# Mutations at the interface of a nanobody designed against a Wadjet JetD domain protein

The starting design was a 113-residue nanobody modelled against a JetD domain-containing protein of the Wadjet anti-phage system, from Gammaproteobacteria. All structures and binding effects described here came from computation, not from experiment.

Target sequence: MLPFKRIRLTTSELAETSLPGSRLLVVENEQCVHLLPETLPDTLAVLGAGLDLQWLASAHLAGKQIAYWGDMDTWGLLMLARARHHQPAVEALLMDRELFDQHSLGSAVVEPAKAQELAPEGLMTDEADFYRYLLAQERGRLEQEYLPRRQVEQAISKWFGESVAPAHPERTA

Starting nanobody: EVQLVESGGGVVQPGGSLRLSCVASRITSSNYYMAWYRQTPGNQRDWLATISDGAPPAYADSVKGRFTVSRDNAKNTVYLQMNSLRPEDTALYYCRDMRRFYWGQGTLVTVSS

Residues are numbered sequentially along each chain, not by an antibody scheme. The nanobody's CDR1 and CDR2 lay against target Arg84 and the stretch from Met124 to Asp126, while framework Trp47 rested on target Pro88 and Ala89. CDR3 reached Asp126, a strand bearing Glu91 and Leu93, and the helical Lys158 and Trp159.

Each variant was made from, and compared with, the best design so far, called the parent. Mutated positions always belong to the nanobody, and their contact partners to the target.

## N31M and D53A

Asn31 in CDR1 hydrogen-bonded to Asp126, and Asp53 in CDR2 to the side chain and backbone of Thr125. Replacing both was predicted to be strongly deleterious. No reliable binding arrangement emerged, perhaps because neither new side chain could supply the polar bonds that held this edge.

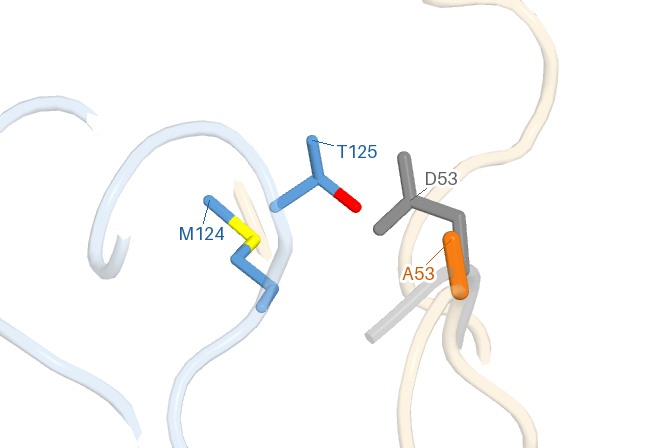
D53A near target Met124 and Thr125, with the variant laid onto the parent's pose (old side chain gray, new one orange, target residues blue). The close-ups each come from a single predicted structure, whose polar contacts are dashed; the text follows the consensus of the predictions, so the two can differ.

## M98K and F101W

In CDR3, Met98 lay against Ala89 and Glu91, and Phe101 against Glu91, Leu93, Lys158 and Trp159. This variant, too, was predicted to be highly deleterious, and it could not be placed with confidence. A charge on a packing surface or an oversized ring could have been responsible.

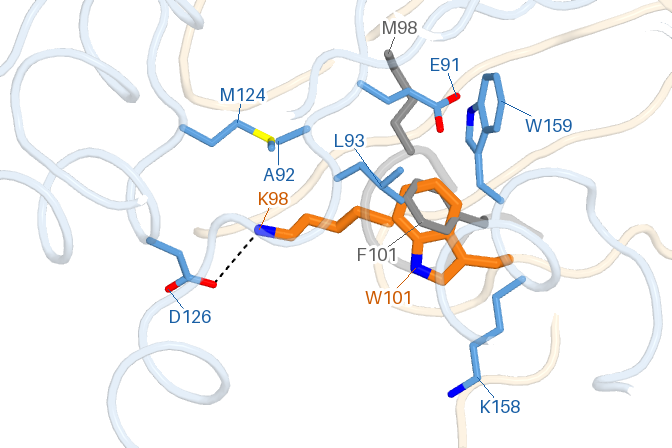
F101W and M98K with target Glu91, Leu93, Lys158 and Trp159.

## Y33A and M98Y

Tyr33 in CDR1 hydrogen-bonded to Arg84 and leaned on both it and Met124, while Met98 covered Ala89 and Glu91. The predicted effect was strongly deleterious. Tyr98 kept those contacts and added a bond to the Ala89 backbone, but Ala33 reached only Met124. Uncovering Arg84 was a plausible cost.

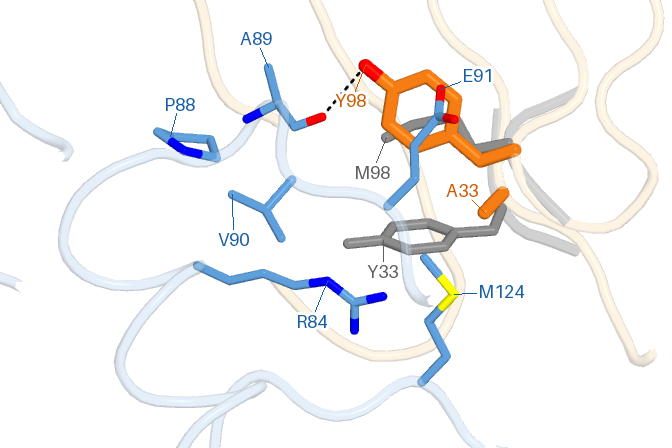
M98Y and Y33A with target Arg84, Ala89, Glu91 and Met124.

## D53I, R96A and F101G

These mutations removed the Asp53 side chain from Thr125, the salt bridge between CDR3 Arg96 and Glu91, and the Phe101 ring beside Leu93 and Trp159. Together they were predicted to be severely deleterious. The complex became uncertain, and with so much stripped away, no single loss could be blamed.

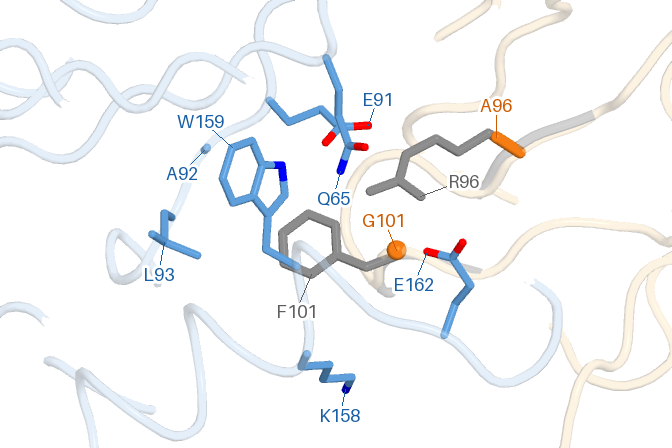
F101G and R96A near target Glu91, Leu93 and Trp159, with the variant laid onto the parent's pose.

## Y33F, M98G and F101H

Here Tyr33 lost its hydroxyl beside Arg84, Met98 lost its side chain over Ala89 and Glu91, and the Phe101 ring beside Leu93 became an imidazole. The combination was predicted to be beneficial and became the parent.

Phe33 stayed against Arg84 and Met124 and also reached Ala89, suggesting that the ring mattered more than its hydroxyl. His101 kept the old contacts and hydrogen-bonded to Glu91 and the Ala92 backbone. Gly98 only grazed Glu91. The gain could not be assigned to any one mutation.

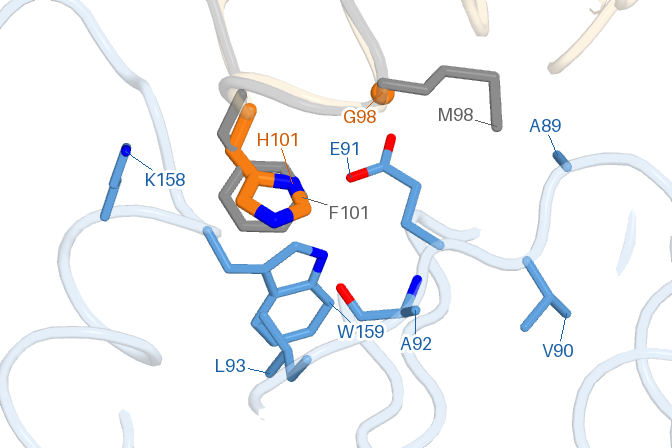
F101H and M98G with target Ala89, Glu91, Ala92, Leu93 and Trp159.

## T50I and G98T

Thr50 in CDR2 sat at the margin of Pro88 and Ala89, and Gly98 at the margin of Glu91. Enlarging both was predicted to be strongly deleterious, leaving no dependable model of the complex. The slight original contacts did not explain so large an effect.

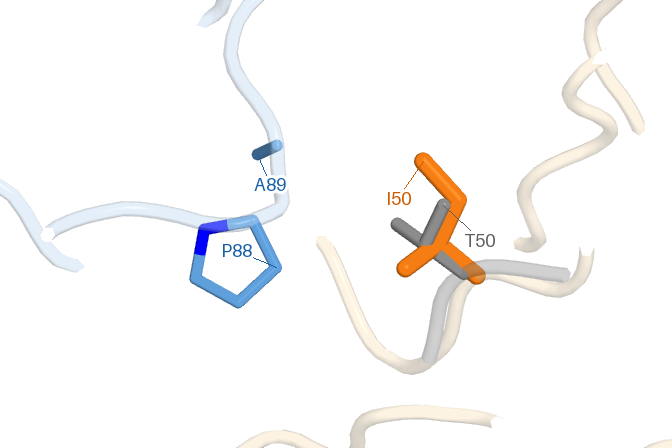
T50I beside target Pro88 and Ala89.

## R96Y and R100K

In this parent, Arg96 paired with Glu91 and bonded to the Trp159 backbone, whereas Arg100 in CDR3 only brushed Lys158. The variant was predicted to be highly deleterious. Tyr96 hydrogen-bonded to Gln65 and Glu91, and the Lys100 backbone to Lys158, but His101 no longer rested against Glu91. Neutral hydrogen bonds apparently did not make up for the salt bridge.

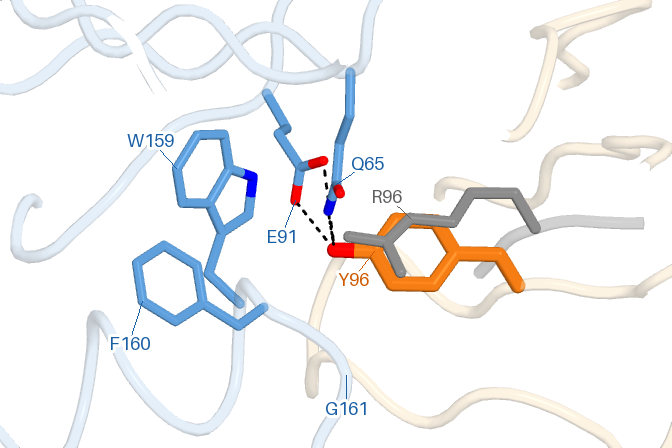
R96Y with target Gln65, Glu91 and Trp159.

## F33I and R96N

Phe33 covered Arg84, Ala89 and Met124, and Arg96 held Glu91. Prediction marked their joint replacement as strongly deleterious. The nanobody adopted a different pose, with Ile33 against Trp75, Met79 and Arg82 and Asn96 scarcely reaching Trp75. The ring and the charge had probably helped to locate it on the original site.

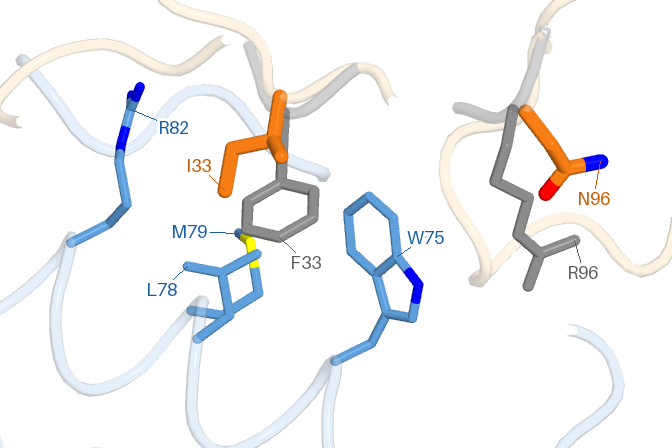
F33I and R96N near target Trp75, Met79 and Arg82, with the parent laid onto the new pose.

## G98L and H101E

Gly98 made little contact, whereas His101 bonded to Glu91 and Ala92 and lay against Leu93, Lys158 and Trp159. This pair was predicted to be deleterious. The pose shifted, and Leu98 covered Ala89 and Glu91, but Glu101 kept only Trp159 and came close to Glu162. Lost packing and repulsion between the acids were the likely costs.

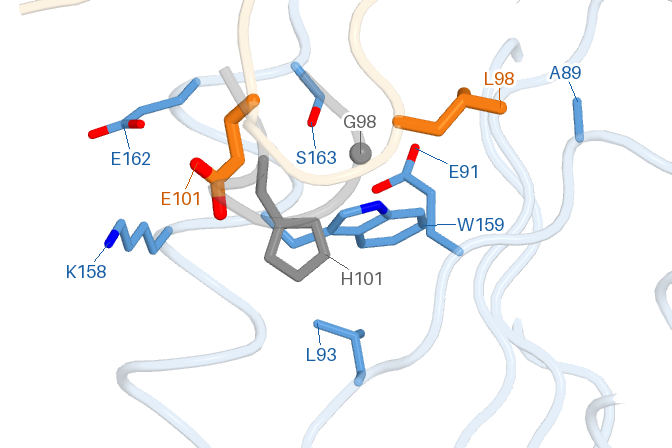
H101E and G98L with target Ala89, Glu91, Trp159 and Glu162.

## R99K and H101F

Arg99 in CDR3 lay along Met124 and formed a salt bridge with Asp126, and His101 was hydrogen-bonded to Glu91 and Ala92. The two mutations were predicted to be beneficial and were carried forward.

Lys99 preserved both roles of the arginine. The restored Phe101 gave up the hydrogen bonds but sat against Glu91, Leu93, Lys158 and Trp159. A nonpolar ring may have suited the leucine and tryptophan better, although the lysine could equally have contributed.

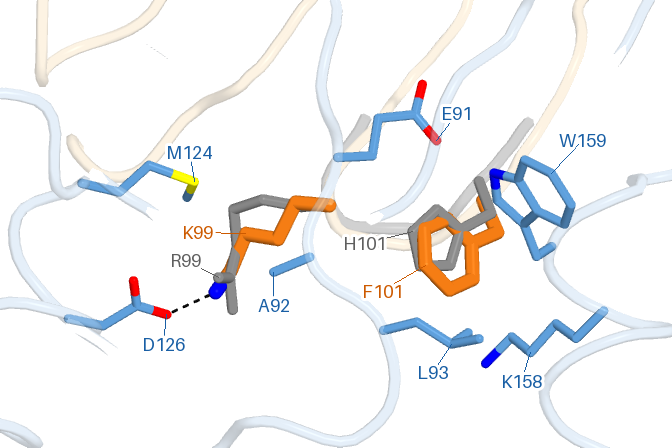
H101F and R99K with target Glu91, Leu93, Met124, Asp126 and Trp159.

## D53N and K99S

Asp53 touched Met124 and bonded to Thr125, and Lys99 paired with Asp126. Neutralizing both had a strongly deleterious predicted effect, and the nanobody found no convincing position. Serine could not form the salt bridge, and asparagine may have been a poorer hydrogen-bond acceptor for Thr125.

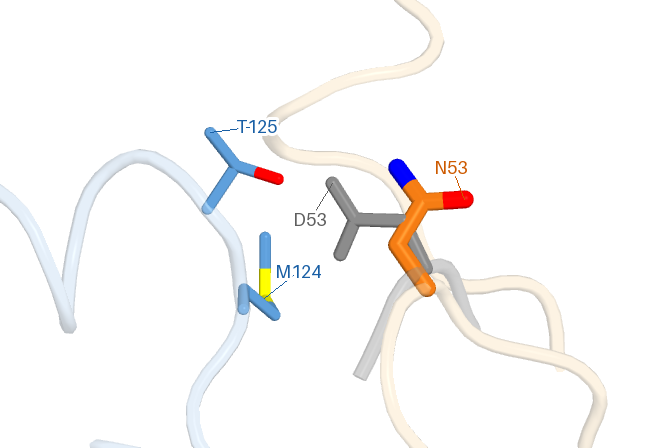
D53N near target Met124 and Thr125, with the variant laid onto the parent's pose.

## G54E, G98A and F101W

Gly54 in CDR2 skirted Gly122 to Met124, Gly98 skirted Glu91, and Phe101 sat between Leu93 and Trp159. Enlarging all three was predicted to be severely deleterious. Glu54 bonded to Thr125, Ala98 met Glu91, and Trp101 bonded to Glu91 and reached Ala155. However, Phe33 left Arg84, and nanobody Trp103 lost its bond to the Phe160 backbone, so the added bulk may have disturbed the wider fit.

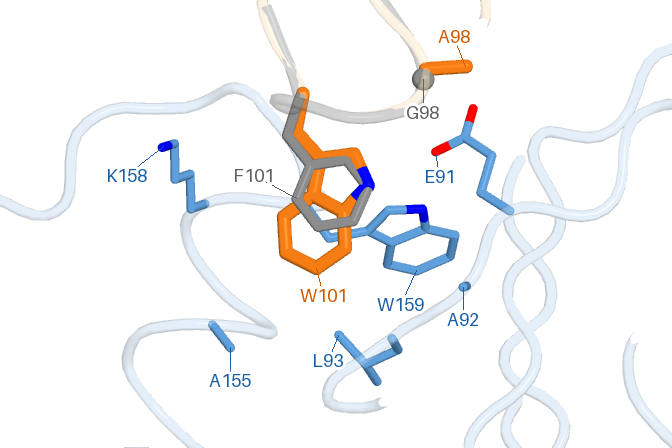
F101W and G98A with target Glu91, Leu93, Ala155 and Trp159.

## Y32R, R96K and G98A

Tyr32 in CDR1 and Gly98 made only glancing contact with Met124 and Glu91, respectively, while Arg96 held Glu91 and the Trp159 backbone. This set was predicted to be strongly deleterious. Arg32 remained peripheral, and Ala98 touched Glu91. Lys96 kept the salt bridge but not the backbone bond, and nanobody Asn31 and Trp103 also lost hydrogen bonds. Charge alone seemed insufficient at position 96, though the other mutations clouded that reading.

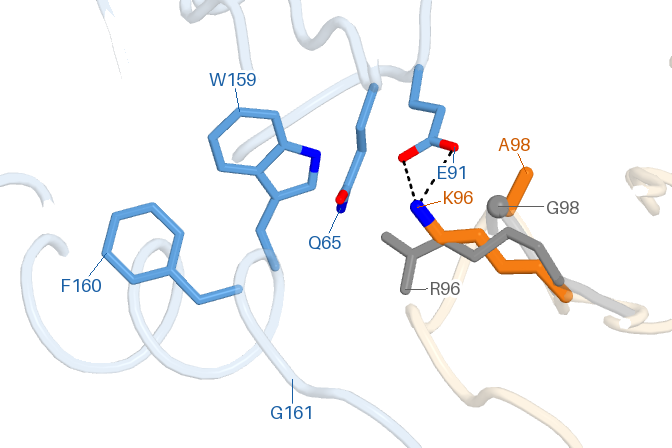
R96K and G98A with target Gln65, Glu91 and Trp159.

## R96K and G98V

Arg96, the partner of Glu91 and Trp159, again became lysine, now with valine replacing Gly98 near Glu91. The predicted effect was deleterious. Val98 covered Ala89 and Glu91, but the pose shifted and nanobody Trp47 left Gly63 and Ala89. Lys96 again kept only the salt bridge, suggesting that arginine's longer, forked side chain was useful here.

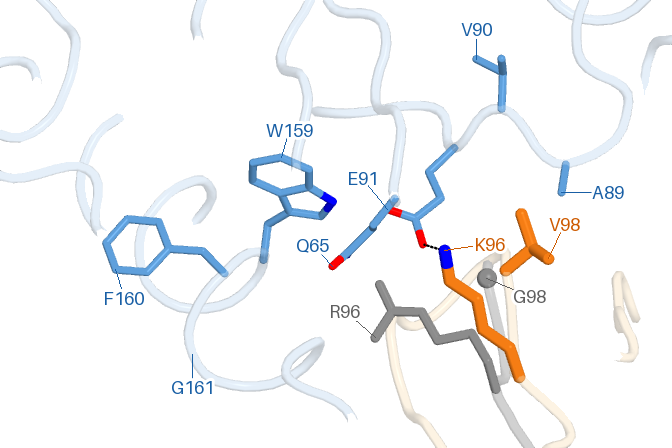
R96K and G98V with target Ala89, Glu91 and Trp159.

## T50E, R100I and F101Y

Thr50 bordered Pro88 and Ala89, Arg100 bordered Lys158, and Phe101 lay against Leu93 and Trp159. Changing them together was predicted to be highly deleterious, and no trustworthy pose remained. An acid beside a nonpolar loop or a hydroxyl on the ring might have been unfavorable, but the effects were not separable.

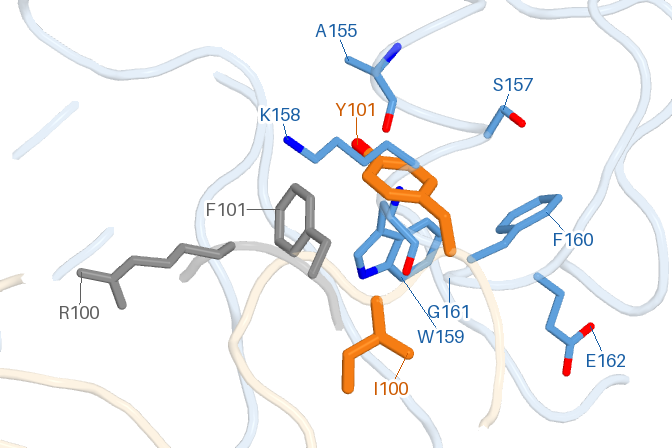
F101Y and R100I near target Lys158 and Trp159, with the variant laid onto the parent's pose.

## A55M and G98L

Ala55 in CDR2 had no steady contact with the target, and Gly98 hardly reached Glu91. Introducing two larger nonpolar side chains was predicted to be beneficial, and this variant became the parent.

Met55 spread across Arg84, Gly122, Leu123 and Met124, and Leu98 covered Ala89 and Glu91. Asp53 also gained a backbone-to-backbone bond with Thr125. Burying more surface probably helped, though neither mutation was tested alone. The earlier setback with G98L may therefore have come from its companion, H101E.

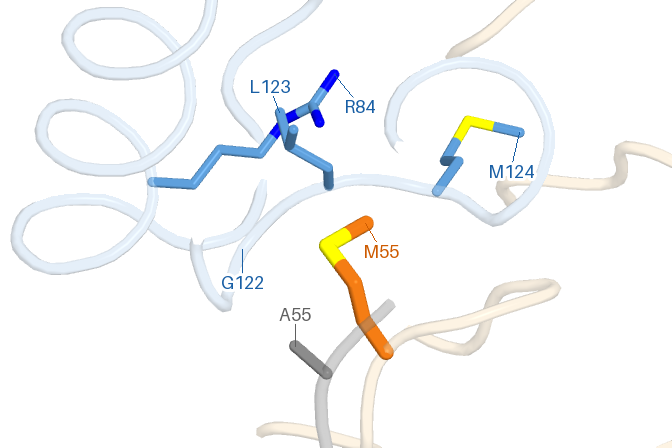
A55M with target Arg84, Gly122, Leu123 and Met124.

## F33Y, T50R and F101L

Phe33 rested on Arg84 and Met124, Thr50 on Pro88 and Ala89, and Phe101 on Glu91, Leu93, Lys158 and Trp159. The variant was predicted to be strongly deleterious. In a shifted pose, Tyr33 bonded to Arg84 and the Val90 backbone, and Arg50 to the Pro88 backbone. Yet Arg50 brought positive charge close to Arg84, and Leu101 lost Glu91 and Leu93, which probably outweighed the new bonds.

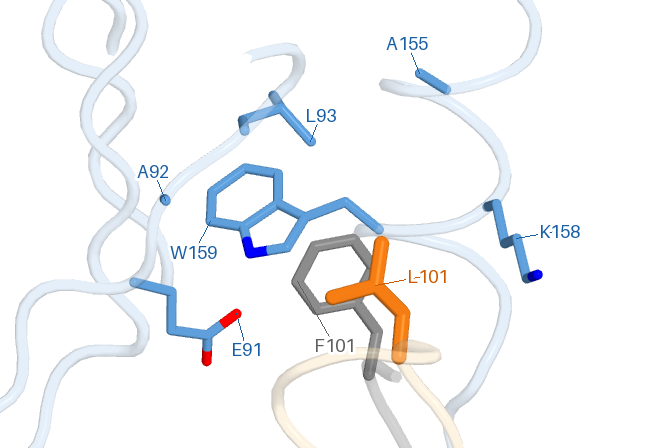
F101L with target Glu91, Leu93, Lys158 and Trp159.

## Y32F and L98F

Tyr32 lay at the fringe of Met124, and Leu98 against Ala89 and Glu91. Phenylalanine at both positions was predicted to be deleterious. Each retained its predecessor's contacts, while Arg96 traded contact with Gln65 for a bond to the Trp159 backbone. These small changes offered no clear explanation.

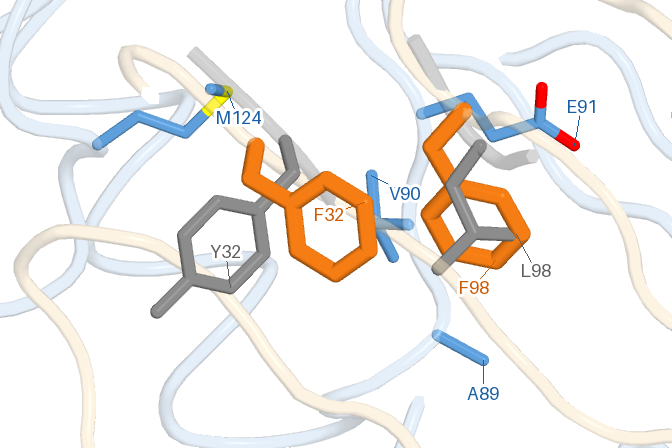
L98F and Y32F with target Ala89, Glu91 and Met124.

## The final design and what the target favors

The best design was the variant that introduced A55M and G98L. It differed from the start by Y33F, A55M, M98L and R99K, had a confidently modelled interface, and was predicted to bind far better.

Final nanobody: EVQLVESGGGVVQPGGSLRLSCVASRITSSNYFMAWYRQTPGNQRDWLATISDGMPPAYADSVKGRFTVSRDNAKNTVYLQMNSLRPEDTALYYCRDLKRFYWGQGTLVTVSS

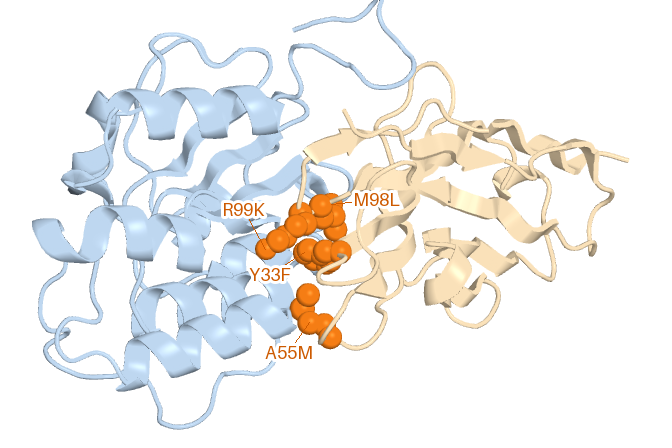
The whole final complex, with the target pale blue, the nanobody pale orange and side chains that differ from the start as orange spheres.

Because mutations always came in groups, the preference at each position is an inference. The predictions favored polar anchors from Arg96 to target Glu91, Asp53 to Thr125, and a positive residue at 99, lysine in the best design, to Asp126. Around these they favored nonpolar packing: Phe33 and Met55 over Arg84 and Met124, Leu98 over Ala89 and Glu91, and Phe101 against Leu93, Lys158 and Trp159. Glycine at 98 and histidine at 101 were also tolerated.

The predictions argued against replacing Arg96 or Asp53, even conservatively, removing the ring at 33, or putting a larger or charged residue in place of Thr50. At 101, they disfavored both bigger rings and nonaromatic residues. Like charges near target Arg84 or Glu162 accompanied poorer designs, and extra hydrogen bonds did not rescue variants that gave up an anchor or established packing.